# Substitutions in a minibinder against a Corynebacterium toxin

Target, a toxin from Corynebacterium: MTYRLKEEAVEDLRGIWSYAETQWGPAQAERYLRTLERQFAWIADQPTSGKLVPGISGYRQRAAGSHMIIYRLDDRGVIVIRVLHQKMDPSRHL

Starting minibinder: DSLKEQVEEYNKLFWKVLKKYWYLSRLAKQAVKGIKAIETGKAKENPLAQKYSKEQLKGMYKIYKAQMKKLDKIIKKIKKKVSELFKAFAAQ

Backbone model:
């Protein structure tokens, strides 16, 4: 199975890089974003392994570092909806 | 199938473009550090300030930022192309 990113998830990745680059420098930011890239591929390989998001039918979540990857499945694969900091409430940002 | 393969190729391209963006961002940041080193009389402590004038470093910064803007447009185009692939498959 494969994945695609919604526009909001792409913007989430840019924000994550900007924050991480500012806090830890570009090398650390790149390593962290590579970890997220691997997690997207992993989710596409194991799409039902993520926990269901409470209160939002059809959405799943999987932890990745300090973030939660919010995604759903359709007939064609995984759709990554958001990449939210783990302190954020998914229901307020979907 | 063909949708999966094309989307996977665009995902690879997306990450390649994003990594180039990060590289240019590092270069732009290093140019700014060189400019600051010259402005504060610390040029001997900065490799770029030892090699380039302040004017050259400002020019390099502008080039890196312009290339980053082009990569942002490519990222947006990749997202649009993936959306079009899903629409084309749904229409079959």

All structures and binding outcomes here are computational predictions, and none has been measured.

## Helix 1 and the target's hydrophobic patch

The binder bearing glutamate 8 to histidine and tryptophan 15 to lysine is predicted to underperform the starting design, which serves as the template. In the template, Glu8 touches target Thr2, while Trp15 hydrogen-bonds to target Tyr3 and lies against Leu13, Leu33, Glu37 and Phe40. The variant cannot be placed reliably on the target. Lysine probably suits this largely nonpolar patch poorly, although the two substitutions are not separated.

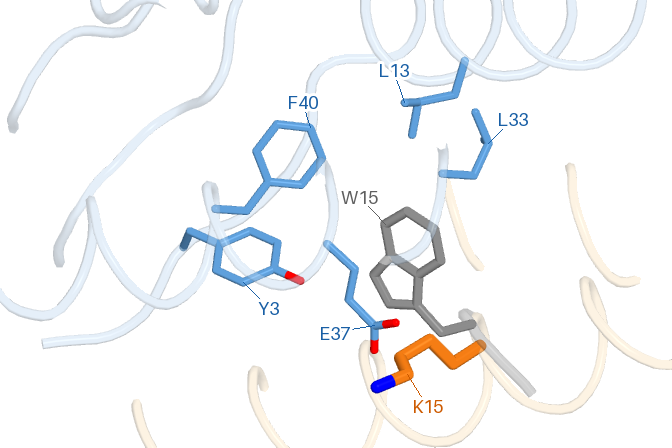
Tryptophan 15 to lysine, overlaid on the template's pose, with the old side chain gray, the new one orange and target Tyr3, Leu13, Leu33, Glu37 and Phe40 blue. The close-ups each come from a single predicted structure, whose polar contacts are dashed; the description keeps to bonds found in a majority of the models.

With phenylalanine 14 to aspartate, the predicted affinity for the target falls. Binder Phe14 covers target Leu5, Val10 and Leu13, and the variant has no dependable binding mode. A short, charged side chain would leave that surface exposed and be costly to strip of water.

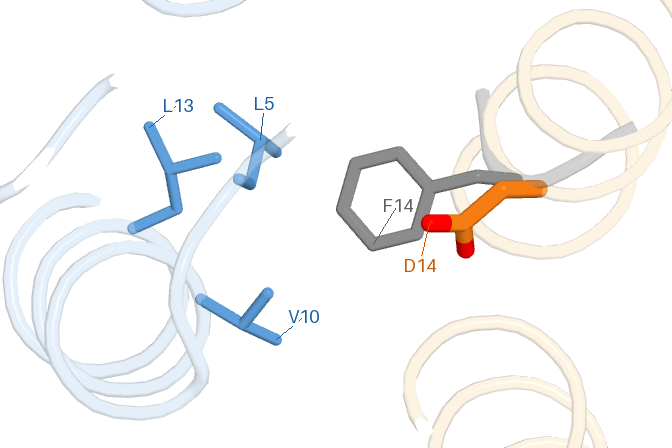
Phenylalanine 14 to aspartate, overlaid on the template's pose, with target Leu5, Val10 and Leu13.

The variant combining asparagine 11 to glycine and alanine 90 to leucine is predicted to be affinity-lowering. Binder Asn11 hydrogen-bonds to the backbone of target Tyr3, whereas Ala90, on helix 3, only grazes target Arg76. The variant's placement is uncertain. Glycine lacks the bonding amide and can loosen a helix, but either substitution may contribute.

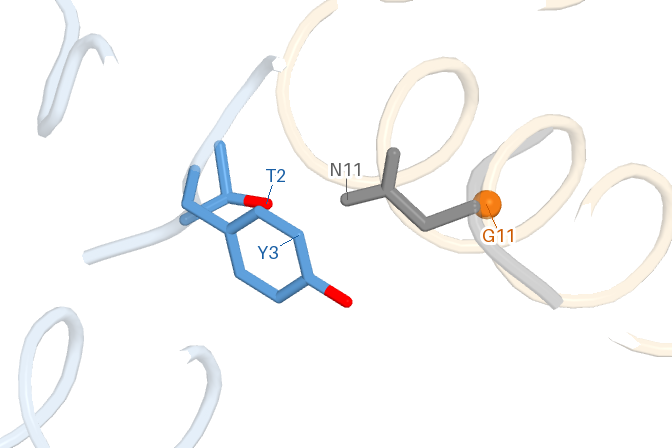
Asparagine 11 to glycine, overlaid on the template's pose, with target Thr2 and Tyr3.

The binder bearing asparagine 11 to leucine alone is also predicted to underperform the template. No reliable complex emerges. Leucine is similar in size and favors helices, so the likely cost is the missing hydrogen bond to the backbone of target Tyr3, which glycine cannot supply either.

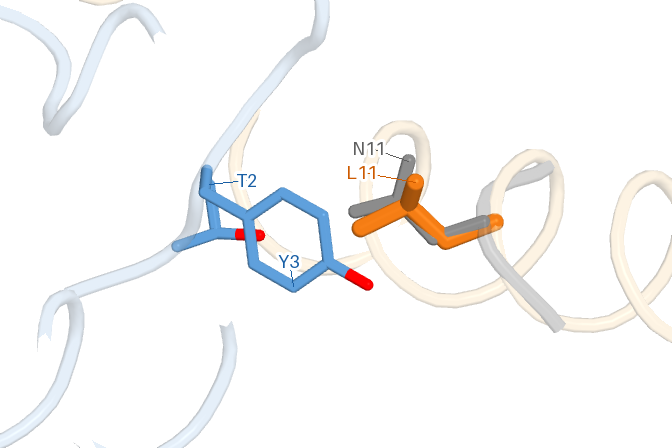
Asparagine 11 to leucine, overlaid on the template's pose, with target Thr2 and Tyr3.

## Helix 3 and the target's charged residues

With phenylalanine 86 to glutamate, the computed affinity rises. Binder Phe86 rests against target Arg4 and Arg76, whereas Glu86 keeps the Arg4 contact and adds a salt bridge to it. A carboxylate appears to complement this basic site better than an aromatic ring does. This variant becomes the template.

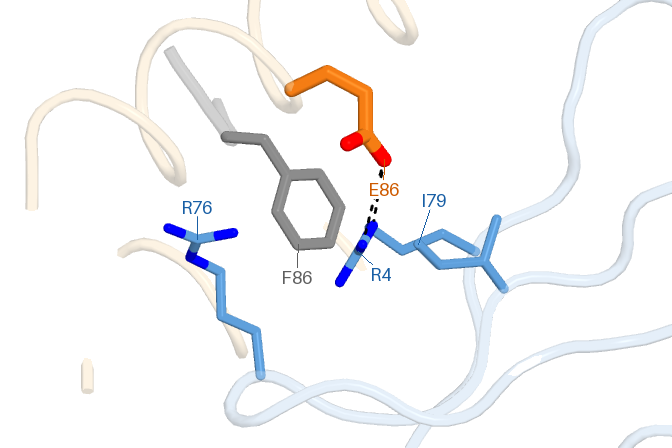
Phenylalanine 86 to glutamate, with target Arg4, Arg76 and Ile79.

The variant pairing valine 7 to methionine with lysine 79 to histidine is modelled as affinity-lowering. In the template, Val7 contacts target Thr2 and Arg4, and Lys79 runs along target Glu7 and Val10 and forms a salt bridge with Glu11. The new contacts cannot be assigned with confidence. A longer side chain at position 7 or the loss of charge at position 79 could be responsible.

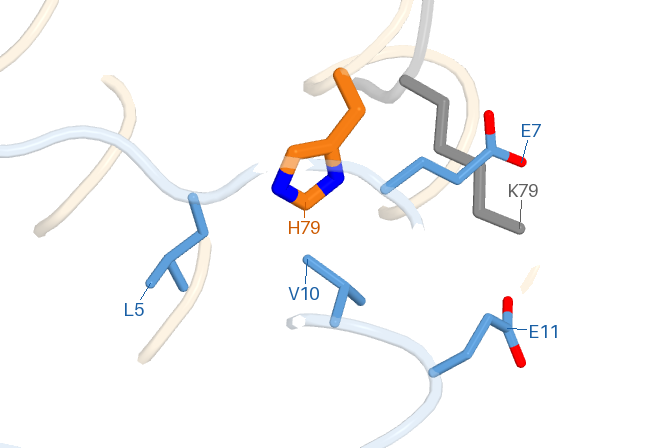
Lysine 79 to histidine, with target Leu5, Glu7, Val10 and Glu11.

The binder bearing aspartate 72 to glycine is predicted to perform like the template. The salt bridge from Asp72 to target Arg14 disappears, glycine makes no lasting contact, and the binder sits differently. The bridge seems dispensable, though the altered pose complicates the comparison. The template keeps Asp72.

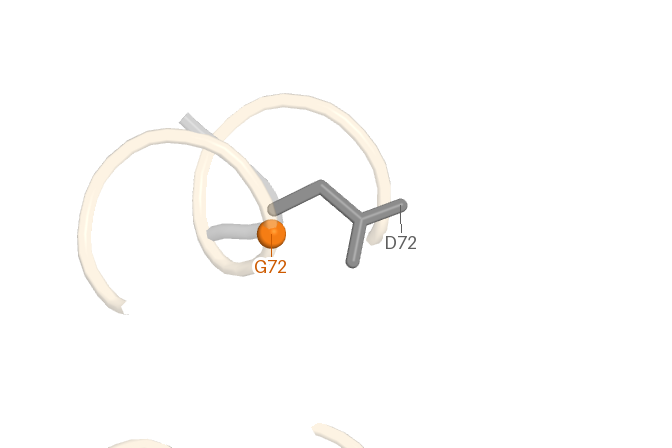
Aspartate 72 to glycine, with the old binder overlaid on the new pose.

## Along helix 1

With serine 25 to alanine, the expected affinity stays about where it was. Binder Ser25 only brushes target Glu21, and alanine has no consistent partner, suggesting a peripheral position. Hydrogen bonds appear from binder Lys29 to target Thr22 and from binder Lys79 to the backbone of target Leu5, without evident benefit. The substitution is not retained.

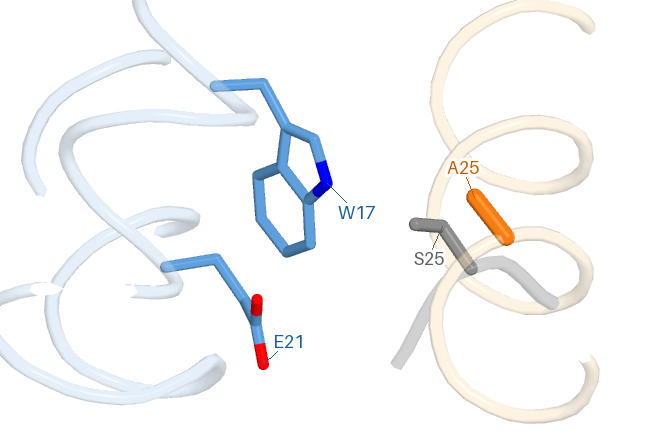
Serine 25 to alanine, with target Trp17 and Glu21.

The tryptophan 15 to leucine variant is predicted to be strongly affinity-lowering. The template's indole hydrogen-bonds to target Tyr3 and meets Leu13, Glu37 and Phe40, and without it the binder finds no well-defined position. Hydrophobicity alone appears insufficient, since leucine offers neither the broad ring nor its hydrogen-bond donor.

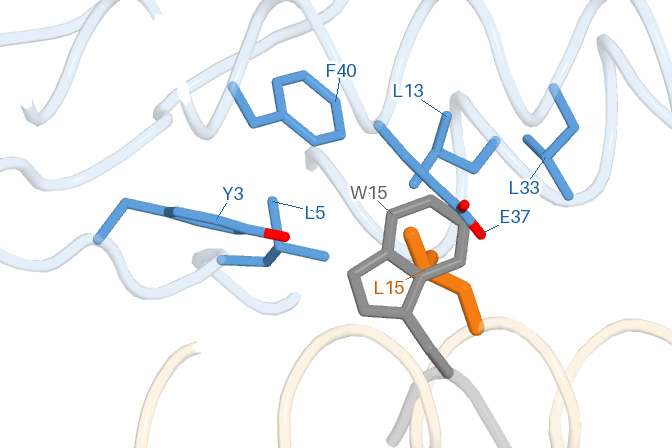
Tryptophan 15 to leucine, with target Tyr3, Leu5, Leu13, Leu33, Glu37 and Phe40.

The binder bearing valine 7 to histidine and tyrosine 10 to asparagine is predicted to underperform the template by a wide margin. Val7 sits against target Thr2 and Arg4, while binder Tyr10 has no persistent target contact. The variant's binding mode is unresolved. Histidine may crowd the target, or Tyr10 may support the binder's own fold, but neither effect is isolated.

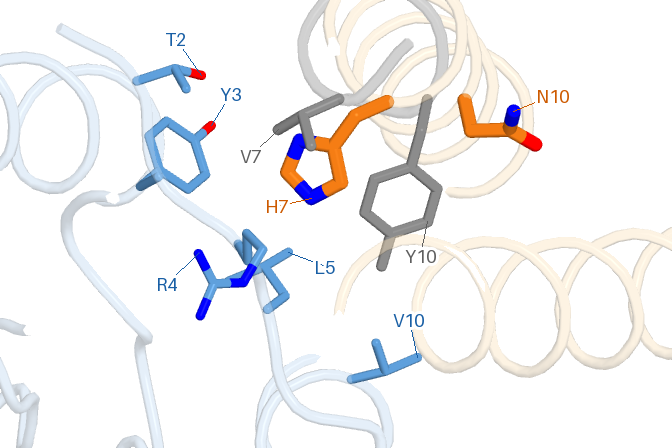
Valine 7 to histidine and tyrosine 10 to asparagine, overlaid on the template's pose, with target Thr2, Tyr3, Arg4, Leu5 and Val10.

With arginine 26 to tyrosine, the modelled affinity is essentially unchanged. Both side chains lie against target Glu21 and Pro26, so the ring seems an adequate replacement. Elsewhere, binder Trp22 gains contact with target Arg14, and binder Phe14 loses target Leu13. The template stays as it is.

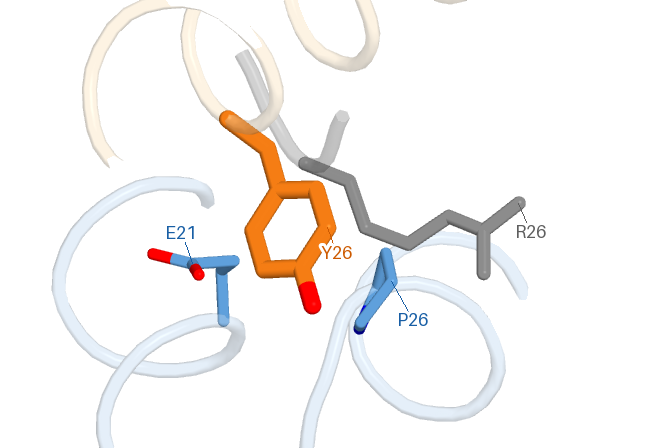
Arginine 26 to tyrosine, with target Glu21 and Pro26.

## Helix 3 beside target Arg76

The phenylalanine 89 to isoleucine variant is computed to be strongly affinity-lowering. Binder Phe89 lies against target Arg4 and Arg76, and the variant yields no trustworthy arrangement. An aromatic face can interact favorably with arginine, whereas branched isoleucine offers neither that face nor a polar group, which may explain the loss.

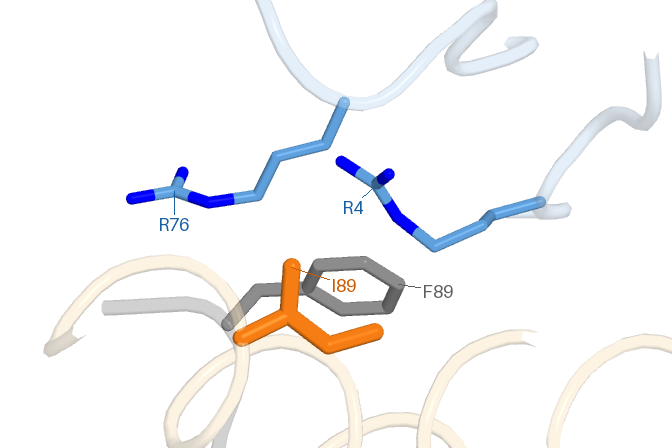
Phenylalanine 89 to isoleucine, overlaid on the template's pose, with target Arg4 and Arg76.

The binder bearing phenylalanine 89 to lysine is predicted to outperform the template by a wide margin. Lys89 contacts target Thr2 in place of the two arginines, and the binder shifts. Its Leu18, Lys19 and Tyr21 now reach target Leu13, Glu30 and Arg14, respectively, while its Lys79 leaves target Glu7. Local charge does not explain a gain from lysine near arginines, so the benefit may come from this wider rearrangement. The variant becomes the template.

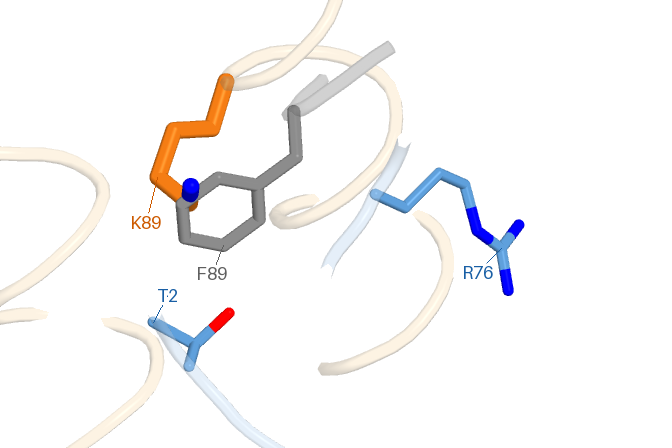
Phenylalanine 89 to lysine, with the old binder overlaid on the new pose beside target Thr2 and Arg76.

## Helix 1 against the target's helices

With tryptophan 15 to histidine and tyrosine 21 to glutamine, the predicted affinity falls sharply. In the template, Trp15 bonds to target Tyr3 and spans the hydrophobic patch, and Tyr21 leans on target Arg14. The variant cannot be positioned reliably. Histidine's smaller ring probably covers too little, consistent with the other Trp15 replacements, although losing Tyr21 may also matter.

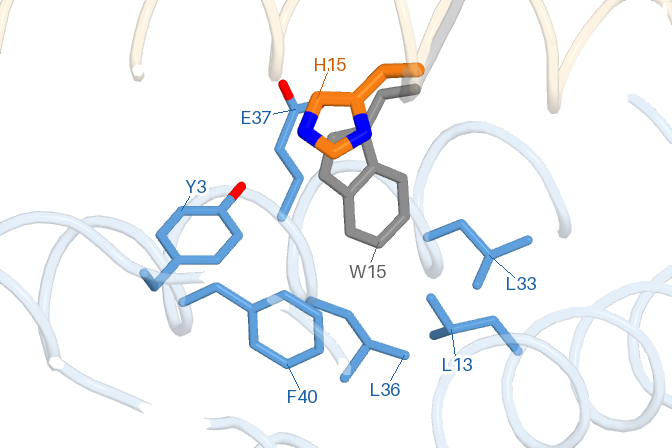
Tryptophan 15 to histidine, overlaid on the template's pose, with target Tyr3, Leu13, Leu33, Leu36, Glu37 and Phe40.

The variant combining tryptophan 22 to leucine and arginine 26 to tyrosine is predicted to be strongly affinity-enhancing. Binder Trp22 touches target Trp17, whereas Leu22 touches both Trp17 and Arg14. Tyr26 preserves contact with target Glu21 and Pro26 but gives up a salt bridge to Glu21. Binder Tyr23 gains target Pro26, binder Lys29 hydrogen-bonds to target Thr22, and binder Lys19 loses its salt bridge with target Glu30. The smaller leucine may let the helix settle more closely. Tyr26 alone makes little difference on an earlier template, but Leu22 is never tested alone, so the gain belongs to the pair. Both enter the template.

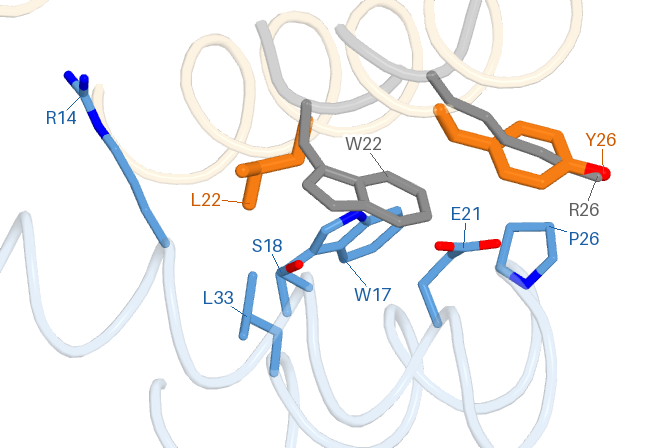
Tryptophan 22 to leucine and arginine 26 to tyrosine, with target Arg14, Trp17, Glu21 and Pro26.

The binder bearing lysine 19 to arginine and lysine 79 to leucine is expected to perform like the template. Arg19 keeps contact with target Glu30 and forms a salt bridge with Glu37, but approaches the target's like-charged Arg34. Leu79 still touches target Val10 but loses the hydrogen bond to the Leu5 backbone, while binder Phe14 regains target Leu13. These gains and losses may cancel, and neither substitution is kept.

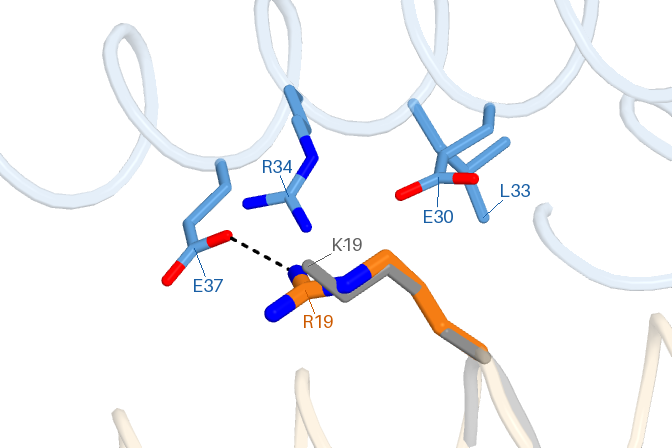
Lysine 19 to arginine, with target Glu30, Leu33, Arg34 and Glu37.

## The whole interface

The best design carries tryptophan 22 to leucine, arginine 26 to tyrosine, phenylalanine 86 to glutamate and phenylalanine 89 to lysine. It is predicted to bind far better than the start, with a confidently modelled interface.

Final sequence: DSLKEQVEEYNKLFWKVLKKYLYLSYLAKQAVKGIKAIETGKAKENPLAQKYSKEQLKGMYKIYKAQMKKLDKIIKKIKKKVSELEKAKAAQ

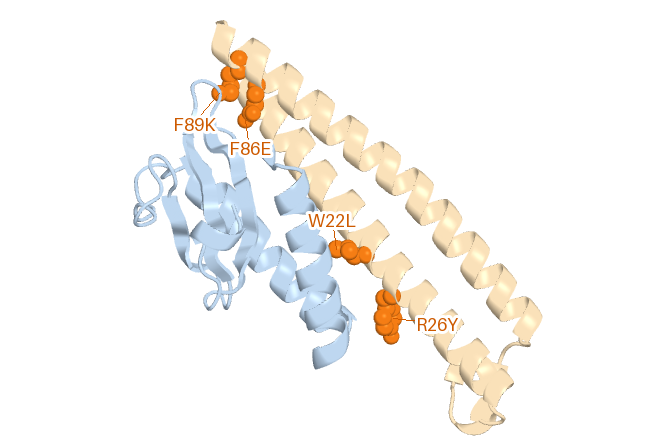
The final complex, with the target pale blue, the binder pale orange and side chains that differ from the start as orange spheres.

The predictions favor a binder anchored by three residues of helix 1: asparagine at 11 to bond to the backbone of target Tyr3, phenylalanine at 14 to cover target Leu5 and Val10, and tryptophan at 15 to bond to target Tyr3 while spanning Leu13, Leu33, Leu36 and Phe40. Farther along, they favor leucine at 22 together with tyrosine at 26, facing target Trp17 and Pro26. On helix 3, they favor glutamate at 86, which pairs with target Arg4 and Arg76 in the final model, and lysine at 89, which there touches target Thr2 and bonds to the Arg76 backbone.

Binder positions 25 and 72 appear tolerant of the substitutions tried. The predictions argue against removing the amide at 11, placing an acid at 14, shrinking the side chain at 15 or using isoleucine at 89. Larger residues at 7 also look unfavorable, although that evidence comes only from paired substitutions.